The target is an HTH arsR-type domain-containing protein from Pseudomonadota: MNTMIQAGAKSEQGRVFELAAELFAVLATPMRLQVLSALCEREKSVSELLAEIDTTQPNLSQHLAVLYRTGVVAKRKEGTQVIYRVQSEKAVALCRGVCTQIAIELDEPDALPPGQAISPAQIARPC

The starting design is a 79-residue minibinder: SEAERRLRALGRLMDRIRAWSEEAKAVLRASREELAGSSSSRTRRQARQDILNSQNNIALDASLLDAGRAKRDQIIREA

Predicted complex (target, then binder):
């Protein structure tokens, strides 16, 4: 009993920083930030991501696998395609906020993936 | 001019941020209505989560728009 209570109390404080550190580690790669930024606008297939991000399919697939395994993105099959969408609100908020702030500071607003006003059909993914 | 080009590019990004803010406000309104109208514990828990996320996104977008306005003012001063 006391060991479990102590572990719970220690886990509460240490758990916040451990979970945050795990999230930061997932986000600490430019490729994964680019993927999240592109998905923030709307869900996309692997082909659509390859059209927007200068990388190879094996490299993109490796990073998508990390994002999926850690719960930052979700995926579904749609016919022969796999469609990815953002799942972690914390990851999206961090990526969008930090990347947009940096783009403004560097005077490089076009460095972010193309953005359009979100259509009503995409309202479930406010990013 | 260079300043005009920079202001147009910045303006496009700020328009995207405003669109993000409007979507978050729409989600906030819908989630508050869902919370008020639902008897389901699961639905109310989800609605409360959506309210918190939407409020955070609105605040984030406001701070990004502040940064955009500051950069705009800087570009104007430098022109």
């Amino acid at each position: 009993m006391n060991t479990m209570i102590q572990a719970g109390a220690k886990s509460e404080q240490g758990r916040v920083f451990e979970l945050a550190a795990e999230l930061f580690a997932v986000l600490a790669t430019p490729m994964r930030l680019q993927v999240l930024s592109a998905l923030c606008e709307r869900e996309k297939s692997v082909s659509e991501l390859l059209a927007e991000i200068d990388t190879t399919q094996p490299n993109l697939s490796q990073h998508l696998a990390v994002l999926y395994r850690t719960g930052v993105v979700a995926k579904r099959k749609e016919g022969t395609q796999v469609i990815y969408r953002v799942q972690s609100e914390k990851a999206v908020a961090l990526c969008r906020g930090v990347c947009t702030q940096i783009a403004i500071e560097l005077d490089e607003p076009d460095a972010l993936p193309p953005g359009q006003a979100i259509s009503p059909a995409q309202i479930a993914r406010p990013c | 001019s260079e300043a005009e080009r920079r202001l147009r590019a910045l303006g496009r990004l700020m328009d995207r941020i405003r669109a993000w803010s409007e979507e978050a406000k729409a989600v906030l309104r819908a989630s508050r209505e869902e919370l008020a109208g639902s008897s389901s514990s699961r639905t109310r828990r989800q609605a409360r989560q959506d309210i918190l996320n939407s409020q955070n996104n609105i605040a984030l977008d406001a701070s990004l728009l502040d940064a955009g306005r500051a950069k705009r003012d800087q570009i104007i001063r430098e022109a």

The binder lays two helices against a helical stretch of the target, from Glu89 to Glu105, and the segment that follows, out to Pro126. All structures and effects here come from computer prediction, and none is measured. Each round makes swaps in the working design, the best binder so far. Swapped residues are always the binder's, and the partners they touch are the target's.

Q: Does Asn57Gly + Asp61Gly + Ile75Val gain affinity? Asn57 hydrogen-bonds to target Arg96, Asp61 forms a salt bridge with it, and Ile75 grazes Asp107.

A: No, predicted affinity falls, and no reliable bound arrangement emerges. Glycine has no side chain to hold Arg96 and tends to loosen helices, and either could matter. The starting design stays.

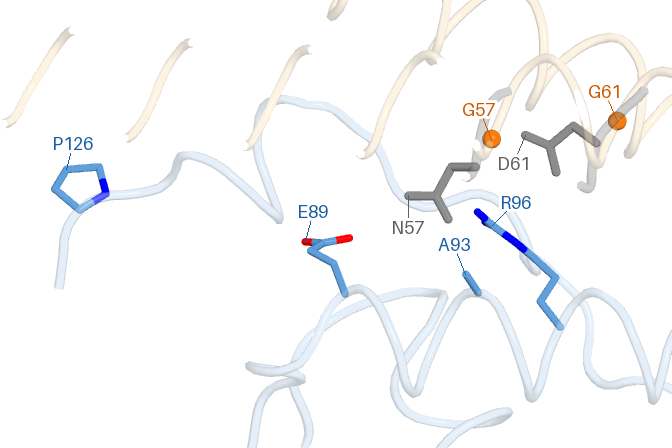
Asn57Gly + Asp61Gly near target Arg96, with old side chains gray, new ones orange and target residues blue. The close-ups each come from a single predicted structure, whose polar contacts are dashed; the text goes by what most predictions agree on, which may be fewer bonds.

Q: Frankly, is Leu60Met + Leu64Glu bad news for binding? Leu60 rests on target Gly97, and Leu64 on Thr100 and Gln101.

A: Yes, predicted binding suffers, and the binder's placement becomes uncertain. Glutamate puts a charge where leucine covered the target helix, a plausible cost, though methionine may contribute.

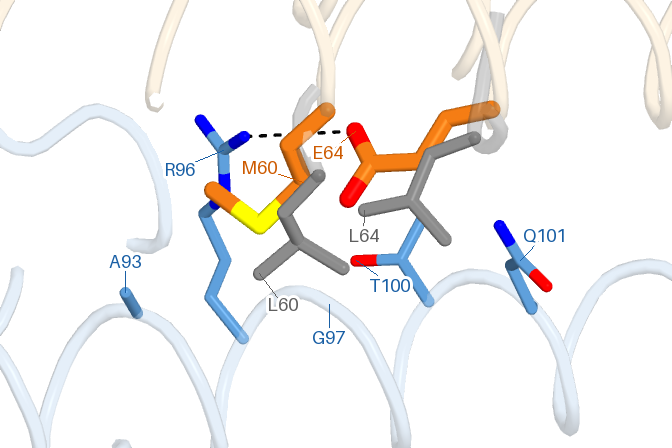
Leu60Met + Leu64Glu near target Gly97, Thr100 and Gln101.

Q: Does Arg12Lys + Leu60Glu + Ala67Arg undermine the working design? Arg12 pairs with target Asp110, Leu60 covers Gly97, and Ala67 touches Ile104.

A: Yes, it weakens modelled binding. Arg67 packs against Gln101 and forms a salt bridge with Glu105, but Lys12 has no lasting partner, Glu60 hardly reaches Gly97, and binder Asn57 releases Arg96. The new charge pair apparently cannot repay those losses.

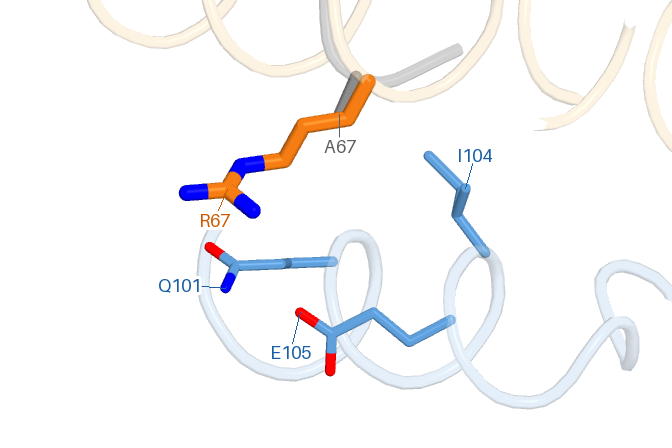
Ala67Arg beside target Gln101, Ile104 and Glu105.

Q: I'm considering ordering Leu60Val + Ile75Tyr, which changes the leucine on target Gly97 and the isoleucine grazing Asp107. Does it bind better or worse?

A: Neither, the prediction is about the same. Tyr75 packs against Asp107 and hydrogen-bonds to it, while the shorter Val60 only brushes Gly97. Binder Arg16, Trp20 and Glu23 gain contacts along target Pro114 to Ala117, but the Arg6 salt bridge to Asp107 and the Asn57 bond to Arg96 disappear. Gains and losses seem to cancel, and the swaps are not kept.

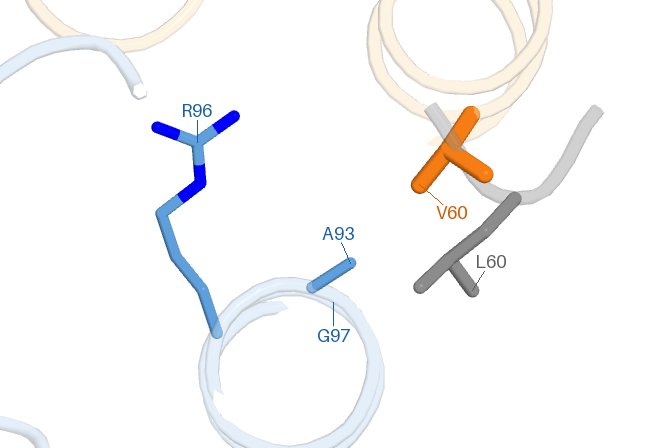
Leu60Val near target Ala93, Arg96 and Gly97.

Q: Does Asn53Lys + Lys71Phe raise affinity? Asn53 lies against target Glu89, while Lys71 packs along Ile104 and Glu105 and hydrogen-bonds to the Glu105 backbone.

A: No, predicted affinity drops sharply, with no dependable binding position. Phenylalanine cannot donate lysine's hydrogen bond, which may outweigh any attraction between Lys53 and Glu89.

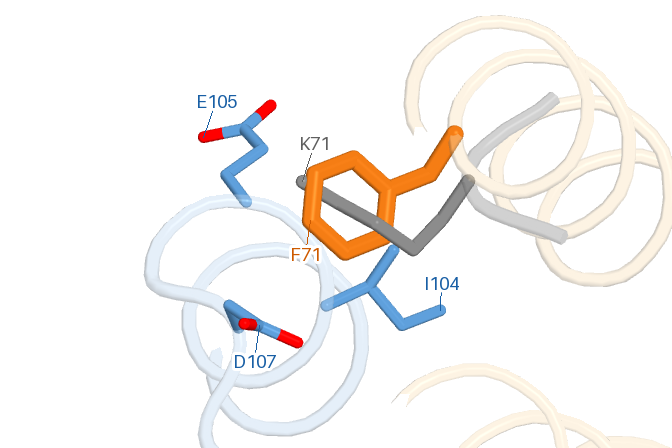
Lys71Phe near target Ile104, Glu105 and Asp107.

Q: Is Arg12Ala + Asn57Asp + Lys71Glu bad news? The old residues bond to target Asp110, Arg96 and the Glu105 backbone, respectively.

A: Yes, computed binding suffers badly, and the complex is unresolved. Every swap makes the binder more negative, which probably suits the acidic patch of Glu105, Asp107 and Asp110 poorly.

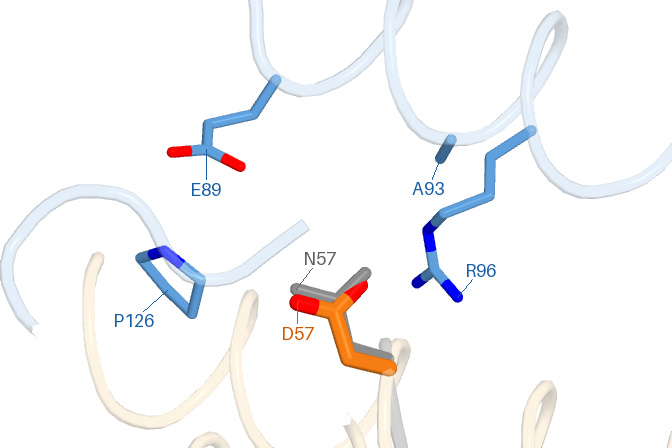
Asn57Asp near target Glu89 and Arg96, with the variant overlaid on the earlier pose.

Q: Does Glu23Gln + Leu64Phe + Lys71Ile undercut what already works? Glu23 skims target Ile118 and Ile123, Leu64 sits on Thr100 and Gln101, and Lys71 holds Ile104 and Glu105.

A: Yes, severely in the prediction, which finds no convincing fit. Phenylalanine may crowd the target helix, and isoleucine lacks lysine's reach and charge, but the effects cannot be separated.

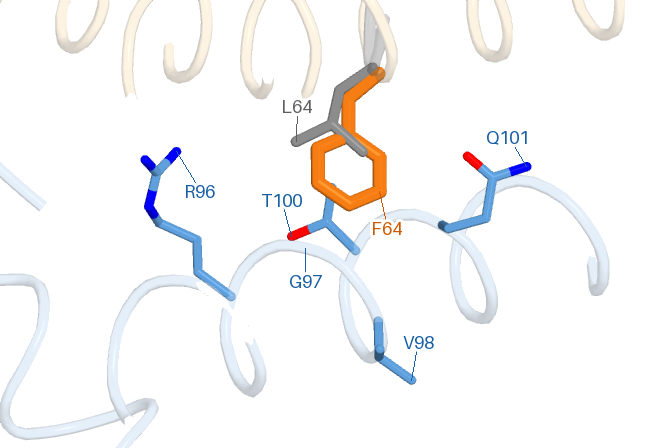
Leu64Phe near target Gly97, Thr100 and Gln101, with the variant overlaid on the earlier pose.

Q: Should I expect better or worse binding from Leu13Tyr + Lys71Glu? Leu13 nestles among target Thr100, Ile104, Pro109 and Leu112, and Lys71 bonds to the Glu105 backbone.

A: Much worse, by prediction, with no trustworthy placement. Tyrosine may overfill leucine's largely nonpolar pocket, while Glu71 would face acidic target neighbors.

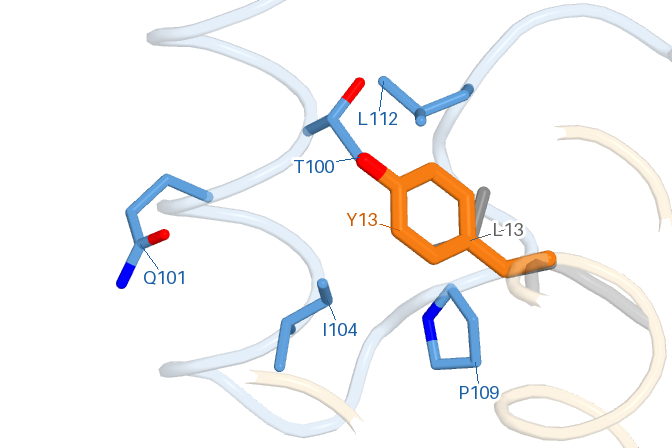
Leu13Tyr among target Thr100, Ile104, Pro109 and Leu112, with the variant overlaid on the earlier pose.

Q: Is Arg6His + Arg16Ser + Asn57Glu a gain in affinity? Arg6 pairs with target Asp107, Arg16 bonds to the Pro113 backbone, and Asn57 to Arg96.

A: No, predicted affinity falls steeply, and the docking is uncertain. Histidine and serine are shorter than arginine and largely uncharged, so helix 1 likely loses its hold on the target's loops. The part played by Glu57 is unclear.

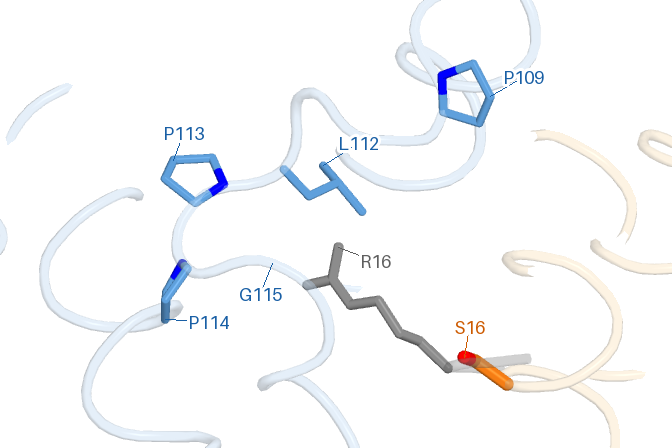
Arg16Ser near target Pro113, Pro114 and Gly115.

Q: Honestly, is Ala9Arg + Asn53Asp + Gly68Ala bad news? Ala9 brushes target Pro109 and Asp110, Asn53 lies against Glu89, and Gly68 grazes Ile104.

A: No, good news: predicted binding rises, and this becomes the working design. Arg9 packs against Asp110, adding positive charge at the acidic patch. Ala68 still only grazes Ile104 but may steady helix 2. Asp53 stays against Glu89 despite their like charges, so it may simply be tolerated. No swap can be credited alone.

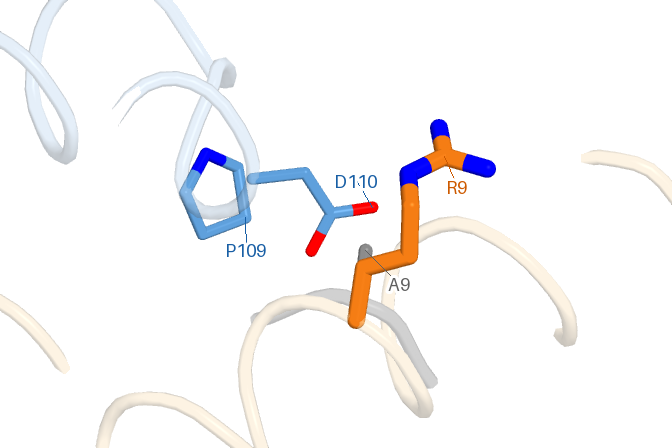
Ala9Arg beside target Pro109 and Asp110.

Q: Does Arg6Leu + Leu13Tyr + Lys71Arg undermine the new working design? Arg6 pairs with target Asp107, Leu13 packs among Thr100, Ile104 and Pro109, and Lys71 lies on Ile104 and Asp107.

A: Yes, modelled binding is far weaker, with no settled arrangement. Position 71 stays positive, but Leu6 cannot form a salt bridge, and tyrosine may again be too large for the pocket.

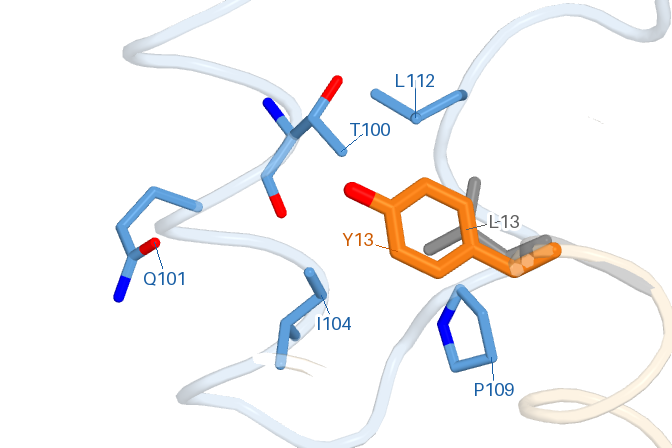
Leu13Tyr near target Thr100, Ile104 and Pro109, with the variant overlaid on the earlier pose.

Q: If I order Glu23Asp + Ala24Gln + Leu60Gly, will it bind better or worse? Glu23 skims target Ile123, Ala24 has no regular partner, and Leu60 covers Ala93 and Gly97.

A: Worse, predicted binding drops. The binder shifts, none of the new residues keeps a contact, and binder Asn57 and Lys71 lose Arg96 and Asp107, respectively. Glycine probably leaves a gap over the small target residues that leucine covered.

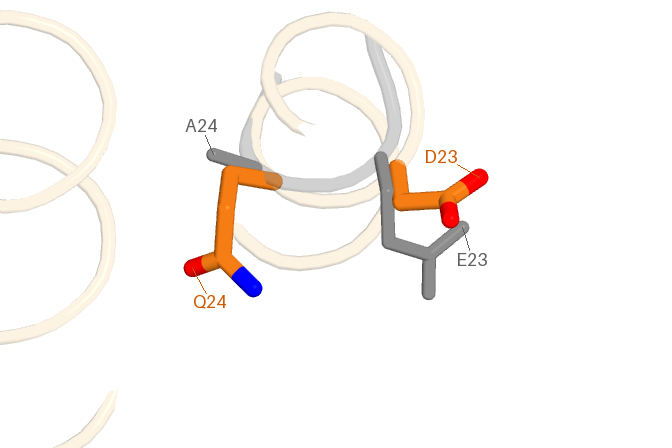
Glu23Asp + Ala24Gln, with the old binder overlaid on the new pose and no target residue near enough to draw.

Q: Does Leu13Phe + Leu60Val + Ala67Ser improve affinity? Leu13 meets target Thr100, Ile104 and Pro109, Leu60 covers Ala93 and Gly97, and Ala67 brushes Gln101 and Ile104.

A: No, computed affinity is much lower, and no credible complex forms. Val60 appeared in a neutral variant earlier, so suspicion falls more on another aromatic ring at 13, though Ser67 is not cleared.

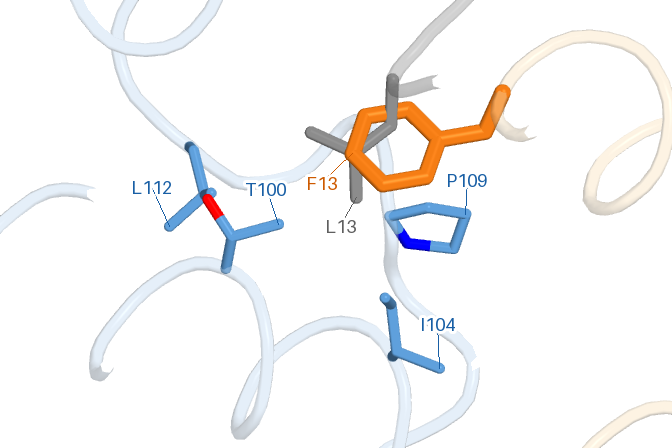
Leu13Phe among target Thr100, Ile104, Pro109 and Leu112.

Q: Is Ala67Trp + Ala68Ile bad news for binding? Both alanines lightly touch target Ile104, and Ala67 also brushes Gln101.

A: Yes, predicted binding suffers heavily, and the placement is unreliable. Light contact need not mean spare room: two bulky side chains together may push the helices of binder and target apart.

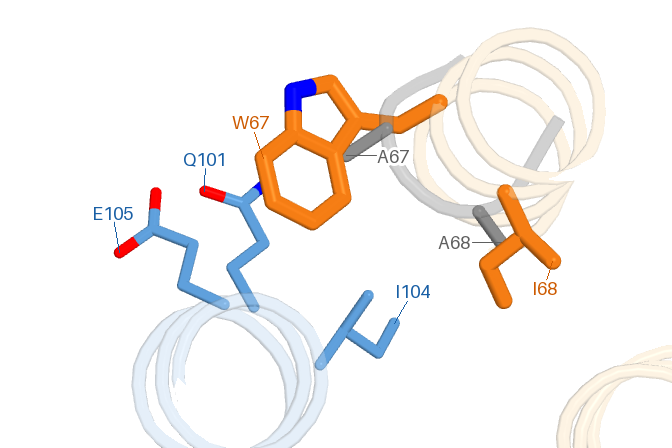
Ala67Trp + Ala68Ile near target Gln101, Ile104 and Glu105.

Q: Does Arg9Asn + Asp50Glu erode the working design's strengths? Arg9 lies against target Asp110, and Asp50 has no lasting contact.

A: Yes, the predicted loss is large. Asn9 packs against Pro109 instead, and Glu50 finds no partner. Farther along helix 1, Arg16 and Trp20 lose the hold they have in the working design on target Glu41. Removing the charge beside Asp110 may unsettle that helix, though the local contacts do not fully explain it.

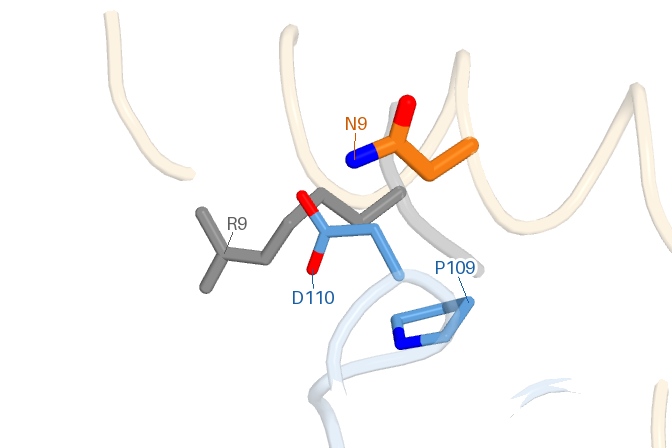
Arg9Asn beside target Pro109 and Asp110.

Q: I'm weighing an order for Glu23Arg + Ser39Gly. Glu23 only skims target Ile123, and Ser39, in the binder's loop, has no steady partner. Is binding better or worse?

A: Better, predicted binding improves, and this becomes the working design. Arg23 hydrogen-bonds to the backbone of target Glu41 and packs against Glu41, Ile118 and Pro126. Its length and positive charge likely suit this spot better than glutamate does. Gly39 makes no lasting contact, although an effect through the loop remains possible.

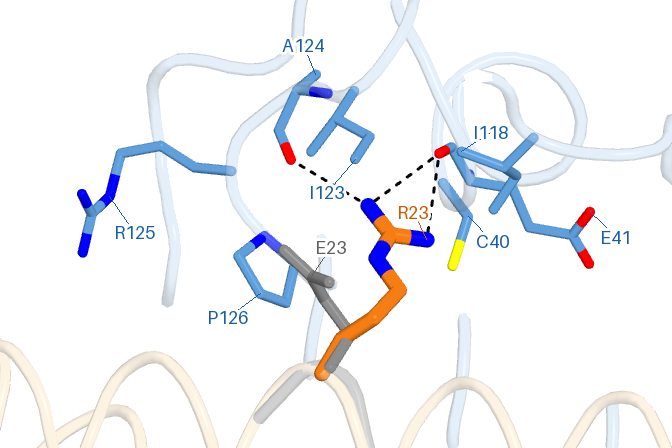
Glu23Arg among target Glu41, Ile118, Ile123 and Pro126.

Q: Does Trp20His + Val27Ile + Asn57Asp gain affinity? Trp20 packs against target Cys40, Glu41, Arg96 and Thr100 and hydrogen-bonds to Glu41. Val27 touches Pro126, and Asn57 bonds to Arg96.

A: No, predicted affinity declines. His20 keeps only Arg96, while binder Arg16 loses its bridge to Glu41, Arg23 its packing there, and Ile17 its contact with Thr100. Ile27 adds Arg125, and Asp57 forms a salt bridge with Arg96 but sits near the like-charged Glu89. Losing tryptophan's broad ring probably outweighs the additions.

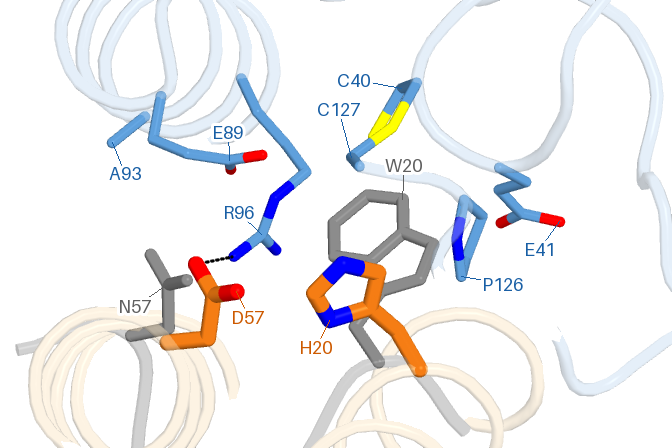
Trp20His + Asn57Asp near target Cys40, Glu41, Glu89 and Arg96.

Q: Plainly, is Arg16His + Asp50Tyr bad news? Arg16 pairs with target Glu41 and bonds to the Pro113 backbone, and Asp50 now pairs with Arg125.

A: Yes, modelled binding suffers greatly. His16 merely brushes Gly115, Tyr50 rests on Pro126, and both salt bridges are gone. Binder Trp20 and Arg23 also lose contacts with Glu41, suggesting that the residues around it support one another.

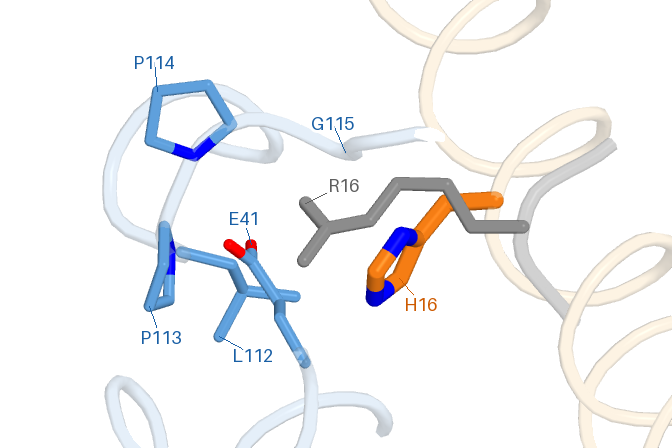
Arg16His near target Glu41, Pro113 and Gly115.

Q: Does Arg23Leu + Asp50Phe + Lys71Thr undermine the working design? Arg23 holds target Glu41, Ile118 and Pro126, Asp50 pairs with Arg125, and Lys71 meets Ile104, Asp107 and the Glu105 backbone.

A: Yes, predicted binding is far weaker. Leu23 packs only against Ile123, Phe50 has no stable partner, Thr71 hardly reaches Ile104, and binder Leu64 loses Gly97. The uncharged replacements probably give up polar anchors that their packing cannot replace.

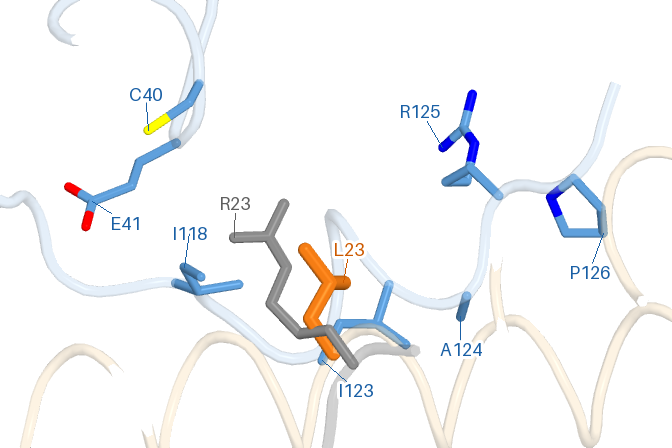
Arg23Leu near target Glu41, Ile118, Ile123 and Pro126.

The best design overall carries Ala9Arg + Glu23Arg + Ser39Gly + Asn53Asp + Gly68Ala, and has a confidently modelled interface and far better predicted binding than the start: SEAERRLRRLGRLMDRIRAWSERAKAVLRASREELAGSGSSRTRRQARQDILDSQNNIALDASLLDAARAKRDQIIREA

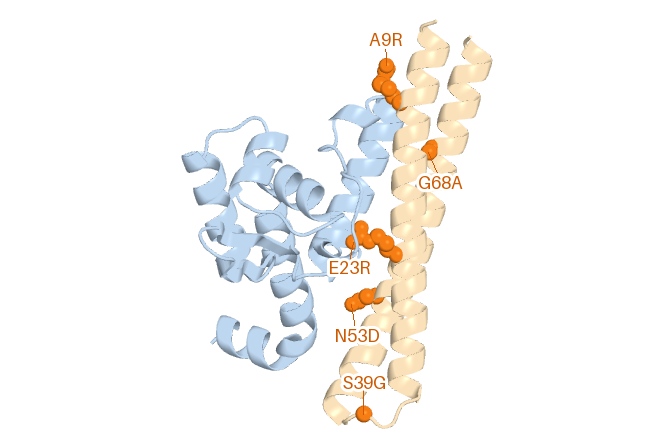
The final complex, with the target pale blue, the binder pale orange and side chains that differ from the start as orange spheres.

Q: What does this target want from a binder?

A: The predictions favor a nonpolar center bordered by long, charged side chains, though swaps always came in groups, so single-position lessons are inferences. In the center, binder Leu13 fits among target Thr100, Ile104 and Pro109, Ile17 touches Thr100, and Leu60 and Leu64 cover the helix from Ala93 to Gln101. Trp20 spans Cys40, Glu41, Arg96 and Thr100, and Val27 rests on Pro126.

Around that center, they favor arginines along helix 1: Arg6 for target Asp107, Arg9 and Arg12 for Asp110, and Arg16 and Arg23 for Glu41. On helix 2, Asn57 and Asp61 hold target Arg96, Asp50 pairs with Arg125, and Lys71 reaches the Glu105 backbone.

The predictions argue against aromatic rings at binder position 13, bulk at 67 and 68 together, glycine or glutamate in place of the helix 2 leucines, and shorter residues at 16 or 20. Every variant that replaces Lys71 also fares much worse in the predictions. New contacts seem to help only when the existing anchors survive.